# Side-chain changes in a minibinder against a RelE/ParE family toxin

The target is a bacterial toxin of the RelE/ParE family, from a type II toxin-antitoxin system. The site is a helical surface where nonpolar side chains lie among charged ones, most of them acidic. All structures and effects described here come from calculation, and none has been measured experimentally.

Target sequence: MRYDVILRAKARDEAVEAARYIAEHASLEAALRWYEGFEDTVGALSTMPARFSLARENGAVAGCELRQVIFKSHRVIFTICARQVHILHIRHVARAVLEGGDLEL

Starting binder, 66 residues: MSKEEKKERFMKEAKELIEELKKKKGERAKRLERWLELALELAERGYDFEKFVKVFEKAKEVIKEN

The binder meets the target mainly through its second helix. At one end, binder Arg31 and Arg34 form salt bridges with target Glu36 and Glu39, respectively, and Trp35 lies against target Leu32 and Glu36. Binder Leu38, Glu41, Leu42 and Arg45 continue along the helix, while Tyr47 in the following loop and Phe52 in the third helix reach target Leu28.

Each mutant is made from, and compared with, the working design, meaning the best-ranked sequence up to that point. Changed residues always belong to the binder.

## The second helix and adjoining loop

Changing tryptophan 35 to leucine and arginine 45 to lysine, both in the second helix, has a large negative predicted effect. The mutant cannot be placed reliably on the target. In the starting design, Trp35 covers target Leu32 and hydrogen-bonds to Glu36, while Arg45 pairs with target Asp13 and Glu17. Leucine cannot donate that hydrogen bond and lysine has a smaller charged group, so either change could contribute.

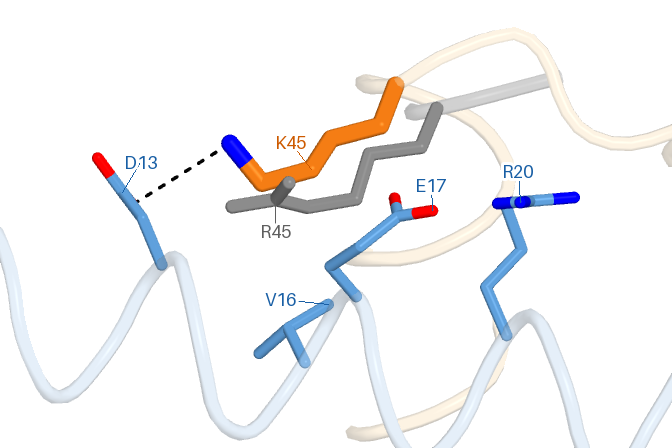
Arginine 45 to lysine near target Asp13, Val16, Glu17 and Arg20, with the old side chain gray, the new one orange and target residues blue. Throughout, dashed lines are the polar contacts of just the one model drawn; some don't hold up in repeat predictions, and the text doesn't count them.

The combination of leucine 38 to alanine, glutamate 41 to leucine and phenylalanine 49 to proline is favored by the calculation and becomes the working design. Leu38 touches target Val16, Ala19, Leu32 and Tyr35, whereas alanine keeps only Tyr35. Position 41 trades a salt bridge with target Arg12 for nonpolar contact with Val16 and Tyr35. Position 49, in the third helix, has no consistent target contact in either form. Binder Arg34 also gains a salt bridge and a hydrogen bond with target Glu36, and binder Trp35 reaches Glu29. The helix may settle more snugly, but no single change can be credited.

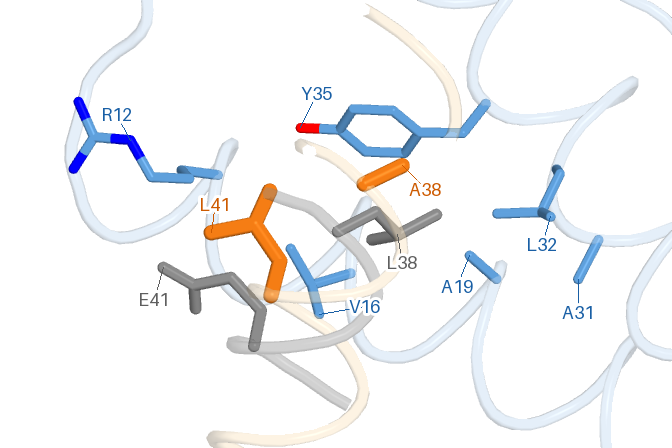
Leucine 38 to alanine and glutamate 41 to leucine, with target Arg12, Val16, Ala19, Leu32 and Tyr35.

With arginine 31 to lysine in the second helix and tyrosine 47 to tryptophan in the loop, predicted binding is much weaker. Lys31 only grazes target Glu36, losing the arginine's salt bridge. Trp47 keeps target Ala23 and Leu28 but exchanges Glu24 for Ala19 and Arg20, the very residues with which binder Leu42 loses contact. The larger ring may displace its neighbor, although the lost salt bridge could matter as much.

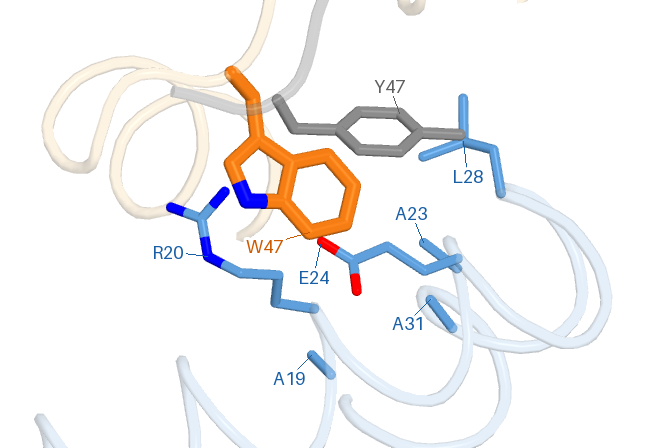
Tyrosine 47 to tryptophan, with target Ala19, Arg20, Ala23, Glu24 and Leu28.

The mutant carrying leucine 41 to methionine and tyrosine 47 to histidine is strongly disfavored by the calculation. The binder adopts a different pose, with Met41 against target Arg12 instead of Val16 and Tyr35. His47 leaves target Ala23, Glu24 and Leu28 and merely brushes Asp13. Both residues thus abandon their nonpolar partners, and it is unclear which drives the move.

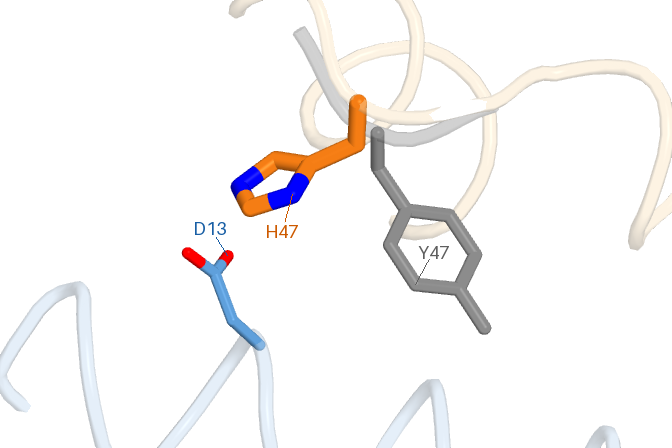
Tyrosine 47 to histidine near target Asp13, with the old binder overlaid on the new pose.

Glutamate 20 to arginine, arginine 28 to serine and alanine 38 to leucine together give weaker predicted binding. Positions 20 and 28, in the first and second helices, have no lasting contact with the target before or after. The restored Leu38 adds target Ala19 and Leu32 to Tyr35, but binder Trp35 loses target Glu29 and binder Leu41 loses target Tyr35. Bulk at position 38 may come at its neighbors' expense, though the other changes could act indirectly.

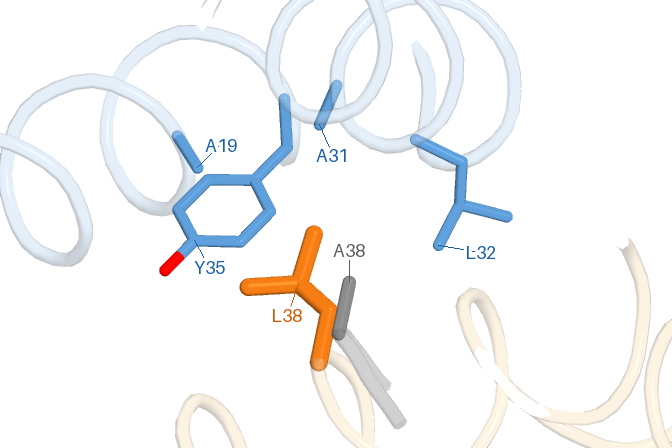
Alanine 38 to leucine, with target Ala19, Leu32 and Tyr35.

For alanine 38 to asparagine, leucine 41 to isoleucine and leucine 42 to glutamate, the predicted effect is strongly negative. No dependable complex emerges. In the working design these mid-helix residues cover target Tyr35, Val16, Ala19 and the Arg20 side chain. Burying an amide and a carboxylate against this largely nonpolar patch is probably costly, and isoleucine also alters the shape at position 41.

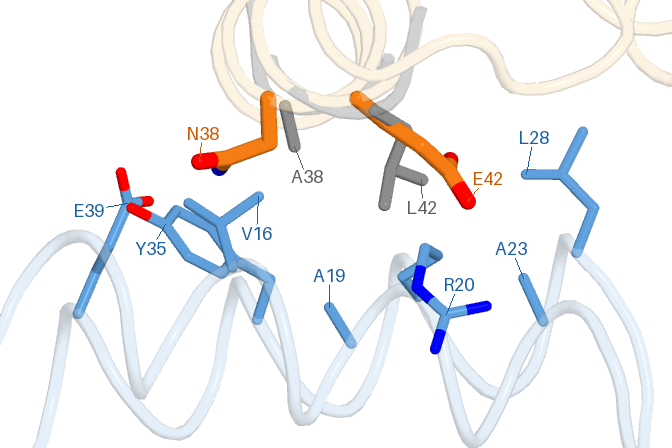
Leucine 42 to glutamate and alanine 38 to asparagine, overlaid on the working design's pose near target Val16, Ala19, Arg20 and Tyr35.

Tyrosine 47 to glutamine, on its own, makes predicted binding far weaker. The pose changes, and Gln47 finds no consistent partner. The tyrosine ring spans target Ala23, Glu24 and Leu28, and a flexible amide presumably cannot replace that broad surface.

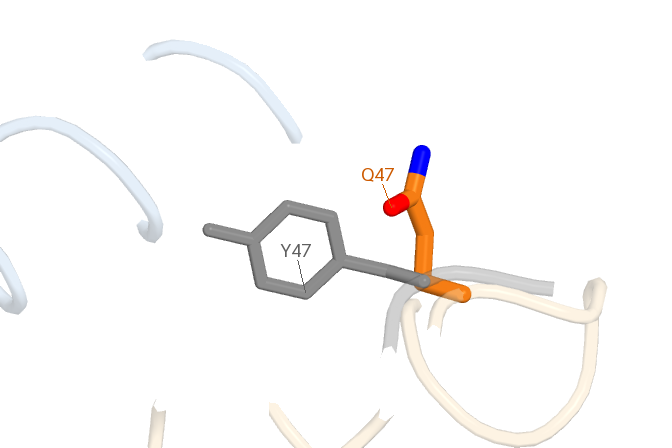
Tyrosine 47 to glutamine, with the old binder overlaid on the new pose and no target residue near enough to draw.

## The helical faces and their neighboring residues

A mutant with arginine 31 to tyrosine, alanine 38 to tryptophan and lysine 51 to methionine is heavily disfavored by the calculation. Its position on the target is uncertain. Tyrosine cannot keep the salt bridge to target Glu36, and tryptophan may be too large for the space beside target Tyr35. Lys51, in the third helix, has only slight contact with target Leu28 to lose.

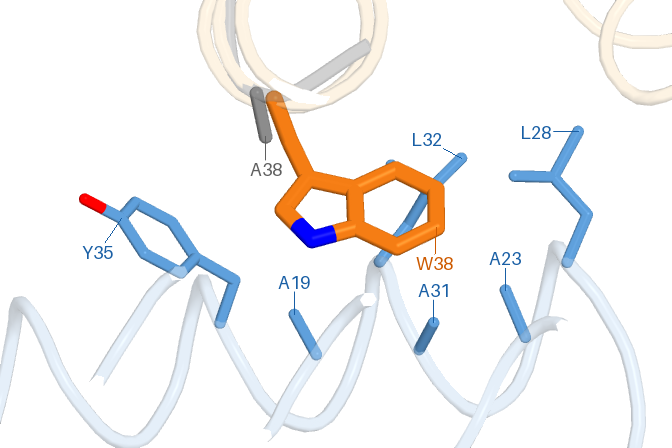
Alanine 38 to tryptophan, overlaid on the working design's pose near target Ala19, Leu32 and Tyr35.

Predicted binding is also much weaker with tryptophan 35 to aspartate, arginine 45 to lysine and lysine 54 to serine. The calculation finds no convincing arrangement. Trp35 normally rests on target Glu29, Leu32 and Arg33 and hydrogen-bonds to Glu36, so aspartate removes a large ring and brings negative charge near acidic residues. Lysine may also alter the salt bridge to target Asp13, whereas Lys54 has no regular target contact. Both Lys45 mutants also lack Trp35, leaving the effect of lysine itself unknown.

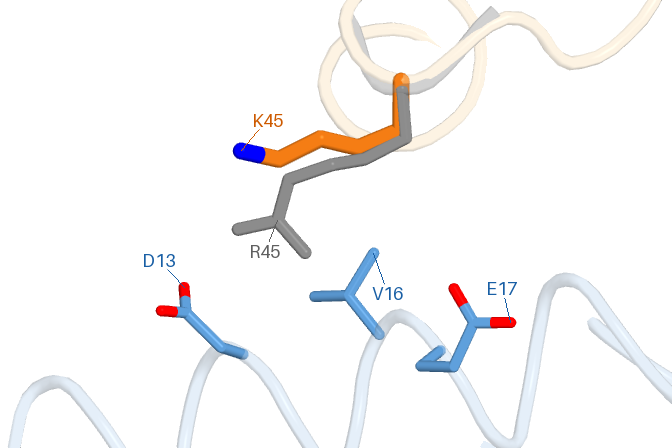
Arginine 45 to lysine, overlaid on the working design's pose near target Asp13, Val16 and Glu17.

Combining arginine 31 to lysine, leucine 41 to histidine and leucine 42 to phenylalanine has a large negative predicted effect. No trustworthy pose results. A polar ring replaces the leucine against target Val16 and Tyr35, and a bulkier one replaces the leucine against Ala19 and Arg20. Either may fit poorly, and the salt bridge to target Glu36 is again at risk.

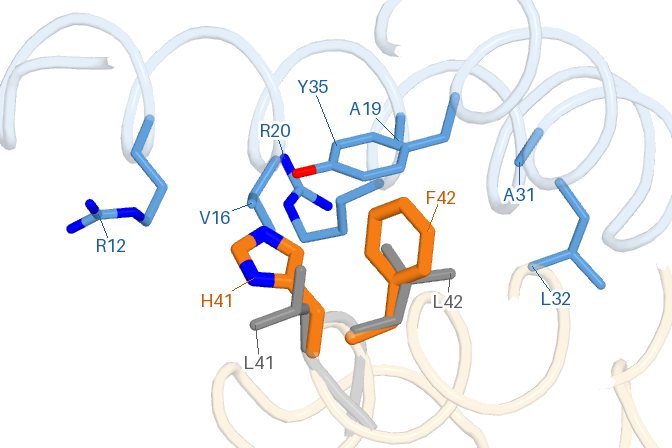
Leucine 42 to phenylalanine and leucine 41 to histidine, overlaid on the working design's pose near target Val16, Ala19, Arg20 and Tyr35.

The calculation strongly disfavors arginine 34 to leucine paired with leucine 42 to methionine. It cannot position this binder with confidence. Arg34 forms salt bridges with target Glu36, Glu39 and Asp40 and hydrogen-bonds to the Glu36 backbone, none of which a leucine side chain can do. That loss seems the likelier cause, although methionine against target Ala19 and Arg20 is not tested separately.

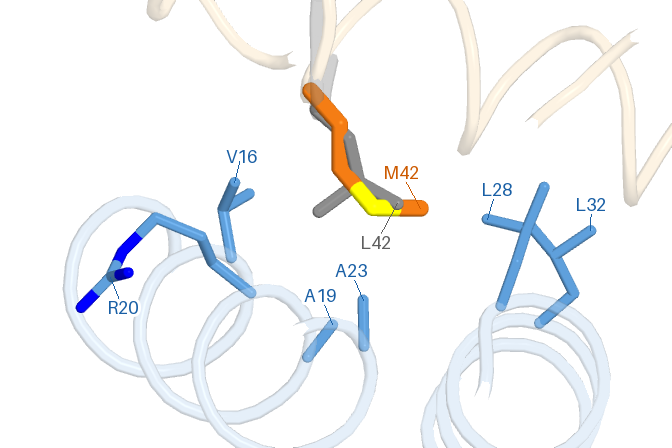
Leucine 42 to methionine, overlaid on the working design's pose near target Val16, Ala19 and Arg20.

With the single loop change tyrosine 47 to glutamate, predicted binding is far weaker. The complex is too uncertain to assign new contacts. Besides removing the ring from target Ala23 and Leu28, the change would put a carboxylate near target Glu24, where repulsion is plausible.

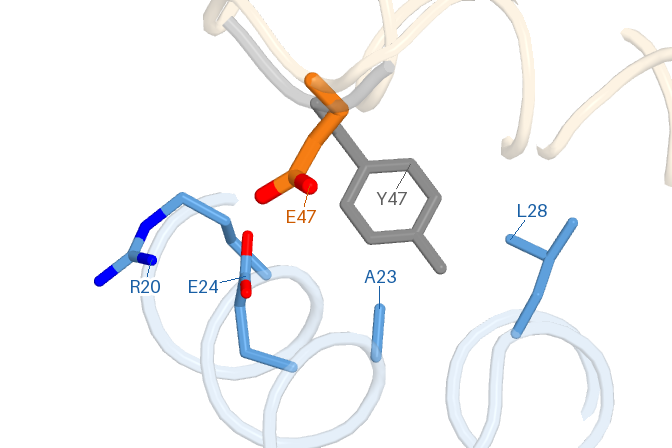
Tyrosine 47 to glutamate, overlaid on the working design's pose near target Arg20, Ala23, Glu24 and Leu28.

Alanine 38 to histidine, alanine 39 to arginine and leucine 41 to glutamine jointly have a strongly negative predicted effect. No reliable binding mode is found. The alanines lie beside target Tyr35 and Leu32, respectively, the latter in only faint contact, and large polar replacements may not fit there. Glutamine also makes the surface facing target Val16 less hydrophobic.

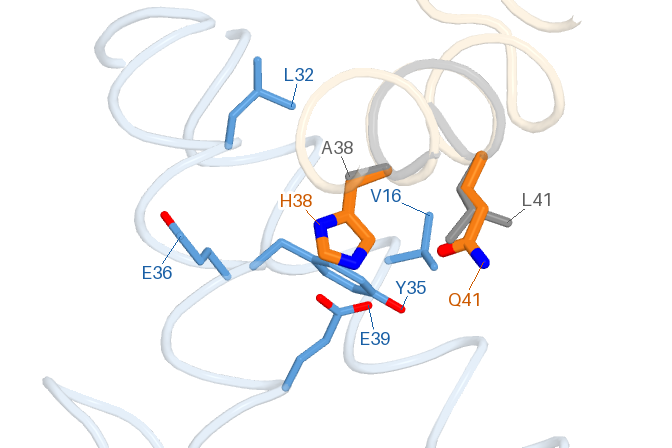
Alanine 38 to histidine and leucine 41 to glutamine, overlaid on the working design's pose near target Val16, Leu32, Tyr35 and Glu36.

## The loop and its flanking helices

Tyrosine 47 to serine is disfavored by the calculation, though less severely than glutamine or glutamate at this position. Serine gives up the ring's contacts with target Ala23, Glu24 and Leu28 but hydrogen-bonds to Arg20. That bond may partly compensate for the lost surface.

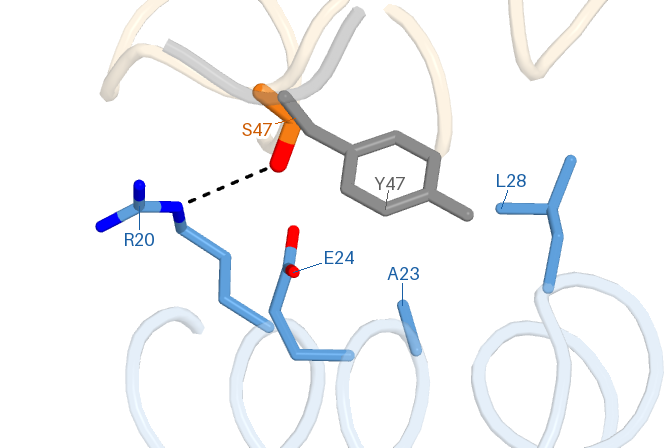
Tyrosine 47 to serine, with target Arg20, Ala23, Glu24 and Leu28.

Lysine 51 to leucine, in the third helix, gives much weaker predicted binding. The mutant has no well-defined place on the target. Since Lys51 only skims target Leu28, the contacts do not explain so large an effect.

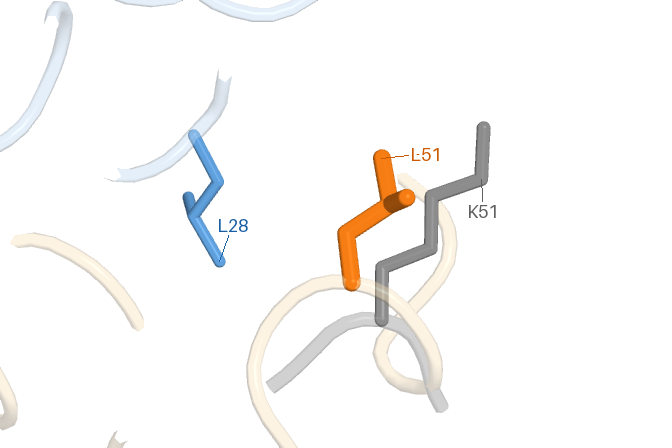
Lysine 51 to leucine, overlaid on the working design's pose near target Leu28.

For arginine 45 to histidine, at the end of the second helix, the predicted effect is positive, and the mutant becomes the working design. Histidine keeps contact with target Asp13 and Val16 but gives up the Asp13 salt bridge. It gains a hydrogen bond to target Glu17 and another from its own backbone to Arg20. Elsewhere, close packing against target Glu36 passes from binder Arg31 to Arg34. A compact ring able to hydrogen-bond appears to suit this spot better than a long, charged chain.

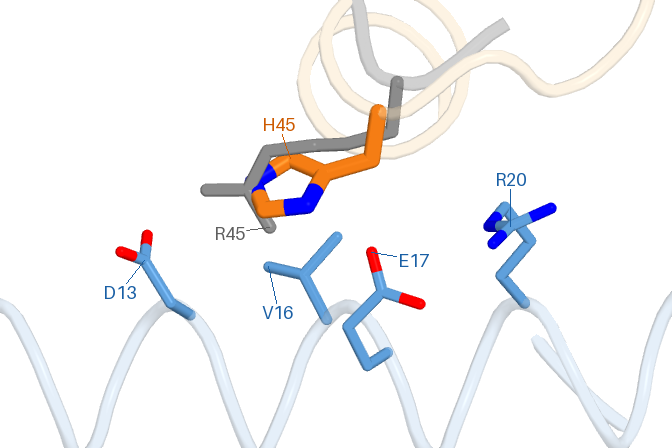
Arginine 45 to histidine, with target Asp13, Val16, Glu17 and Arg20.

Changing histidine 45 to asparagine weakens predicted binding. Asparagine still touches target Val16 but loses contact with Asp13 and the hydrogen bonds to Glu17 and Arg20. Polarity alone therefore seems insufficient, and the reach and shape of the ring probably matter.

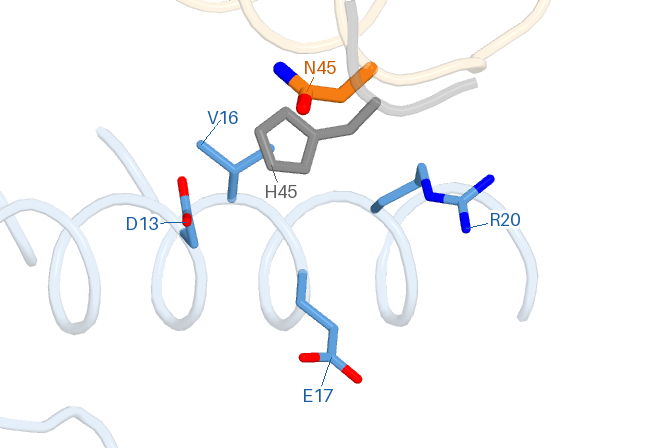
Histidine 45 to asparagine, with target Asp13, Val16, Glu17 and Arg20.

Alanine 39 to glycine together with leucine 40 to isoleucine is favored by the calculation, and both changes are carried forward. Position 39 remains in marginal contact with target Leu32, and position 40 has no persistent target contact either way. The contacts do not account for the gain, which cannot be assigned to either of these second-helix changes.

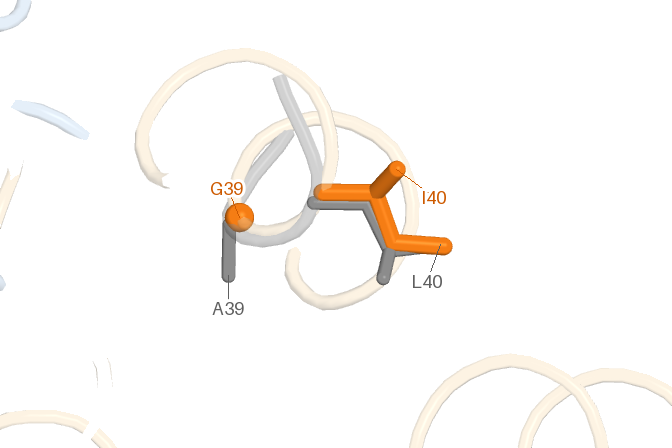
Alanine 39 to glycine and leucine 40 to isoleucine, with no target residue near enough to draw.

With phenylalanine 52 to leucine and valine 53 to alanine, predicted binding is essentially unchanged, and the working design stays as it is. Leu52 rests against target Leu28 as phenylalanine does, while position 53 makes no sustained contact in either form. This part of the third helix appears to accept an aliphatic side chain in place of the ring.

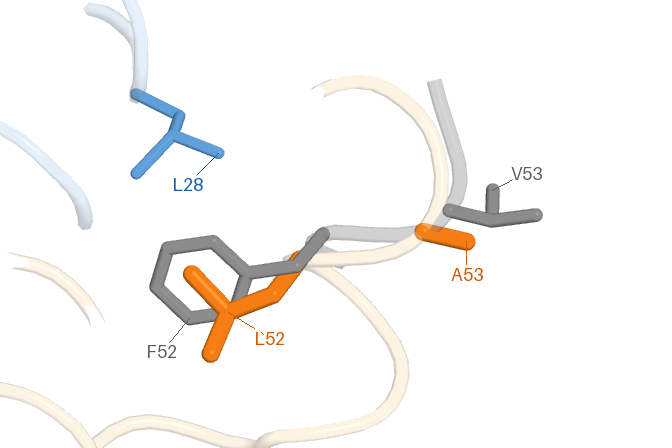
Phenylalanine 52 to leucine and valine 53 to alanine, with target Leu28.

## The interface as a whole

The best design overall carries leucine 38 to alanine, alanine 39 to glycine, leucine 40 to isoleucine, glutamate 41 to leucine, arginine 45 to histidine and phenylalanine 49 to proline. Its predicted binding is much stronger than that of the starting design, and its interface is modeled with confidence.

Final sequence: MSKEEKKERFMKEAKELIEELKKKKGERAKRLERWLEAGILLAEHGYDPEKFVKVFEKAKEVIKEN

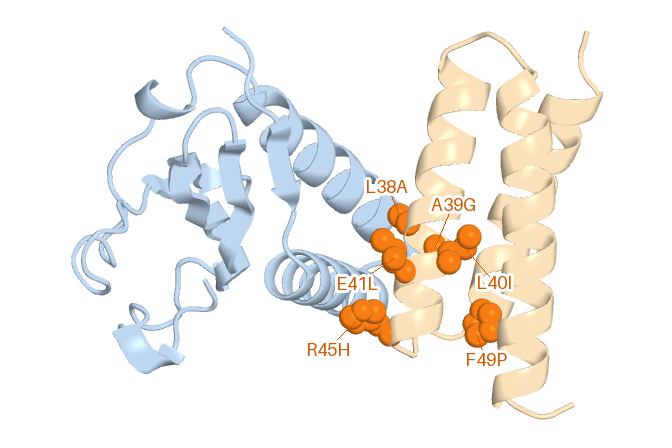
The whole final complex, with the target pale blue, the binder pale orange and side chains that differ from the start as orange spheres.

The predictions favor a binder with a nonpolar center and polar contacts at both ends. At one end, binder Arg34 engages target Glu36, Glu39 and Asp40, and Arg31 adds a salt bridge to Glu36 despite lying near the like-charged target Arg33. Binder Trp35 supplies a broad ring over target Glu29, Leu32 and Arg33. In the center, the favored pattern is a small residue at binder position 38 against target Tyr35, with Leu41 on Val16 and Tyr35 and Leu42 on Ala19 and Arg20. These preferences rest on combined changes, so the weight of each is uncertain.

Single changes give clearer evidence at the other end. At binder position 45, histidine is preferred to arginine and asparagine, and in the final model it hydrogen-bonds to target Asp13 and Glu17. At position 47, tyrosine covers target Arg20, Ala23, Glu24 and Leu28, and no tested replacement matches it. Binder Lys51 is best retained for reasons that remain unclear, while position 52 accepts phenylalanine or leucine against target Leu28.

The predictions argue against bulky residues at binder positions 38 and 39, polar residues in the central patch, loss of the arginines facing the acidic cluster, and replacement of Trp35 or Tyr47, particularly by an acidic side chain.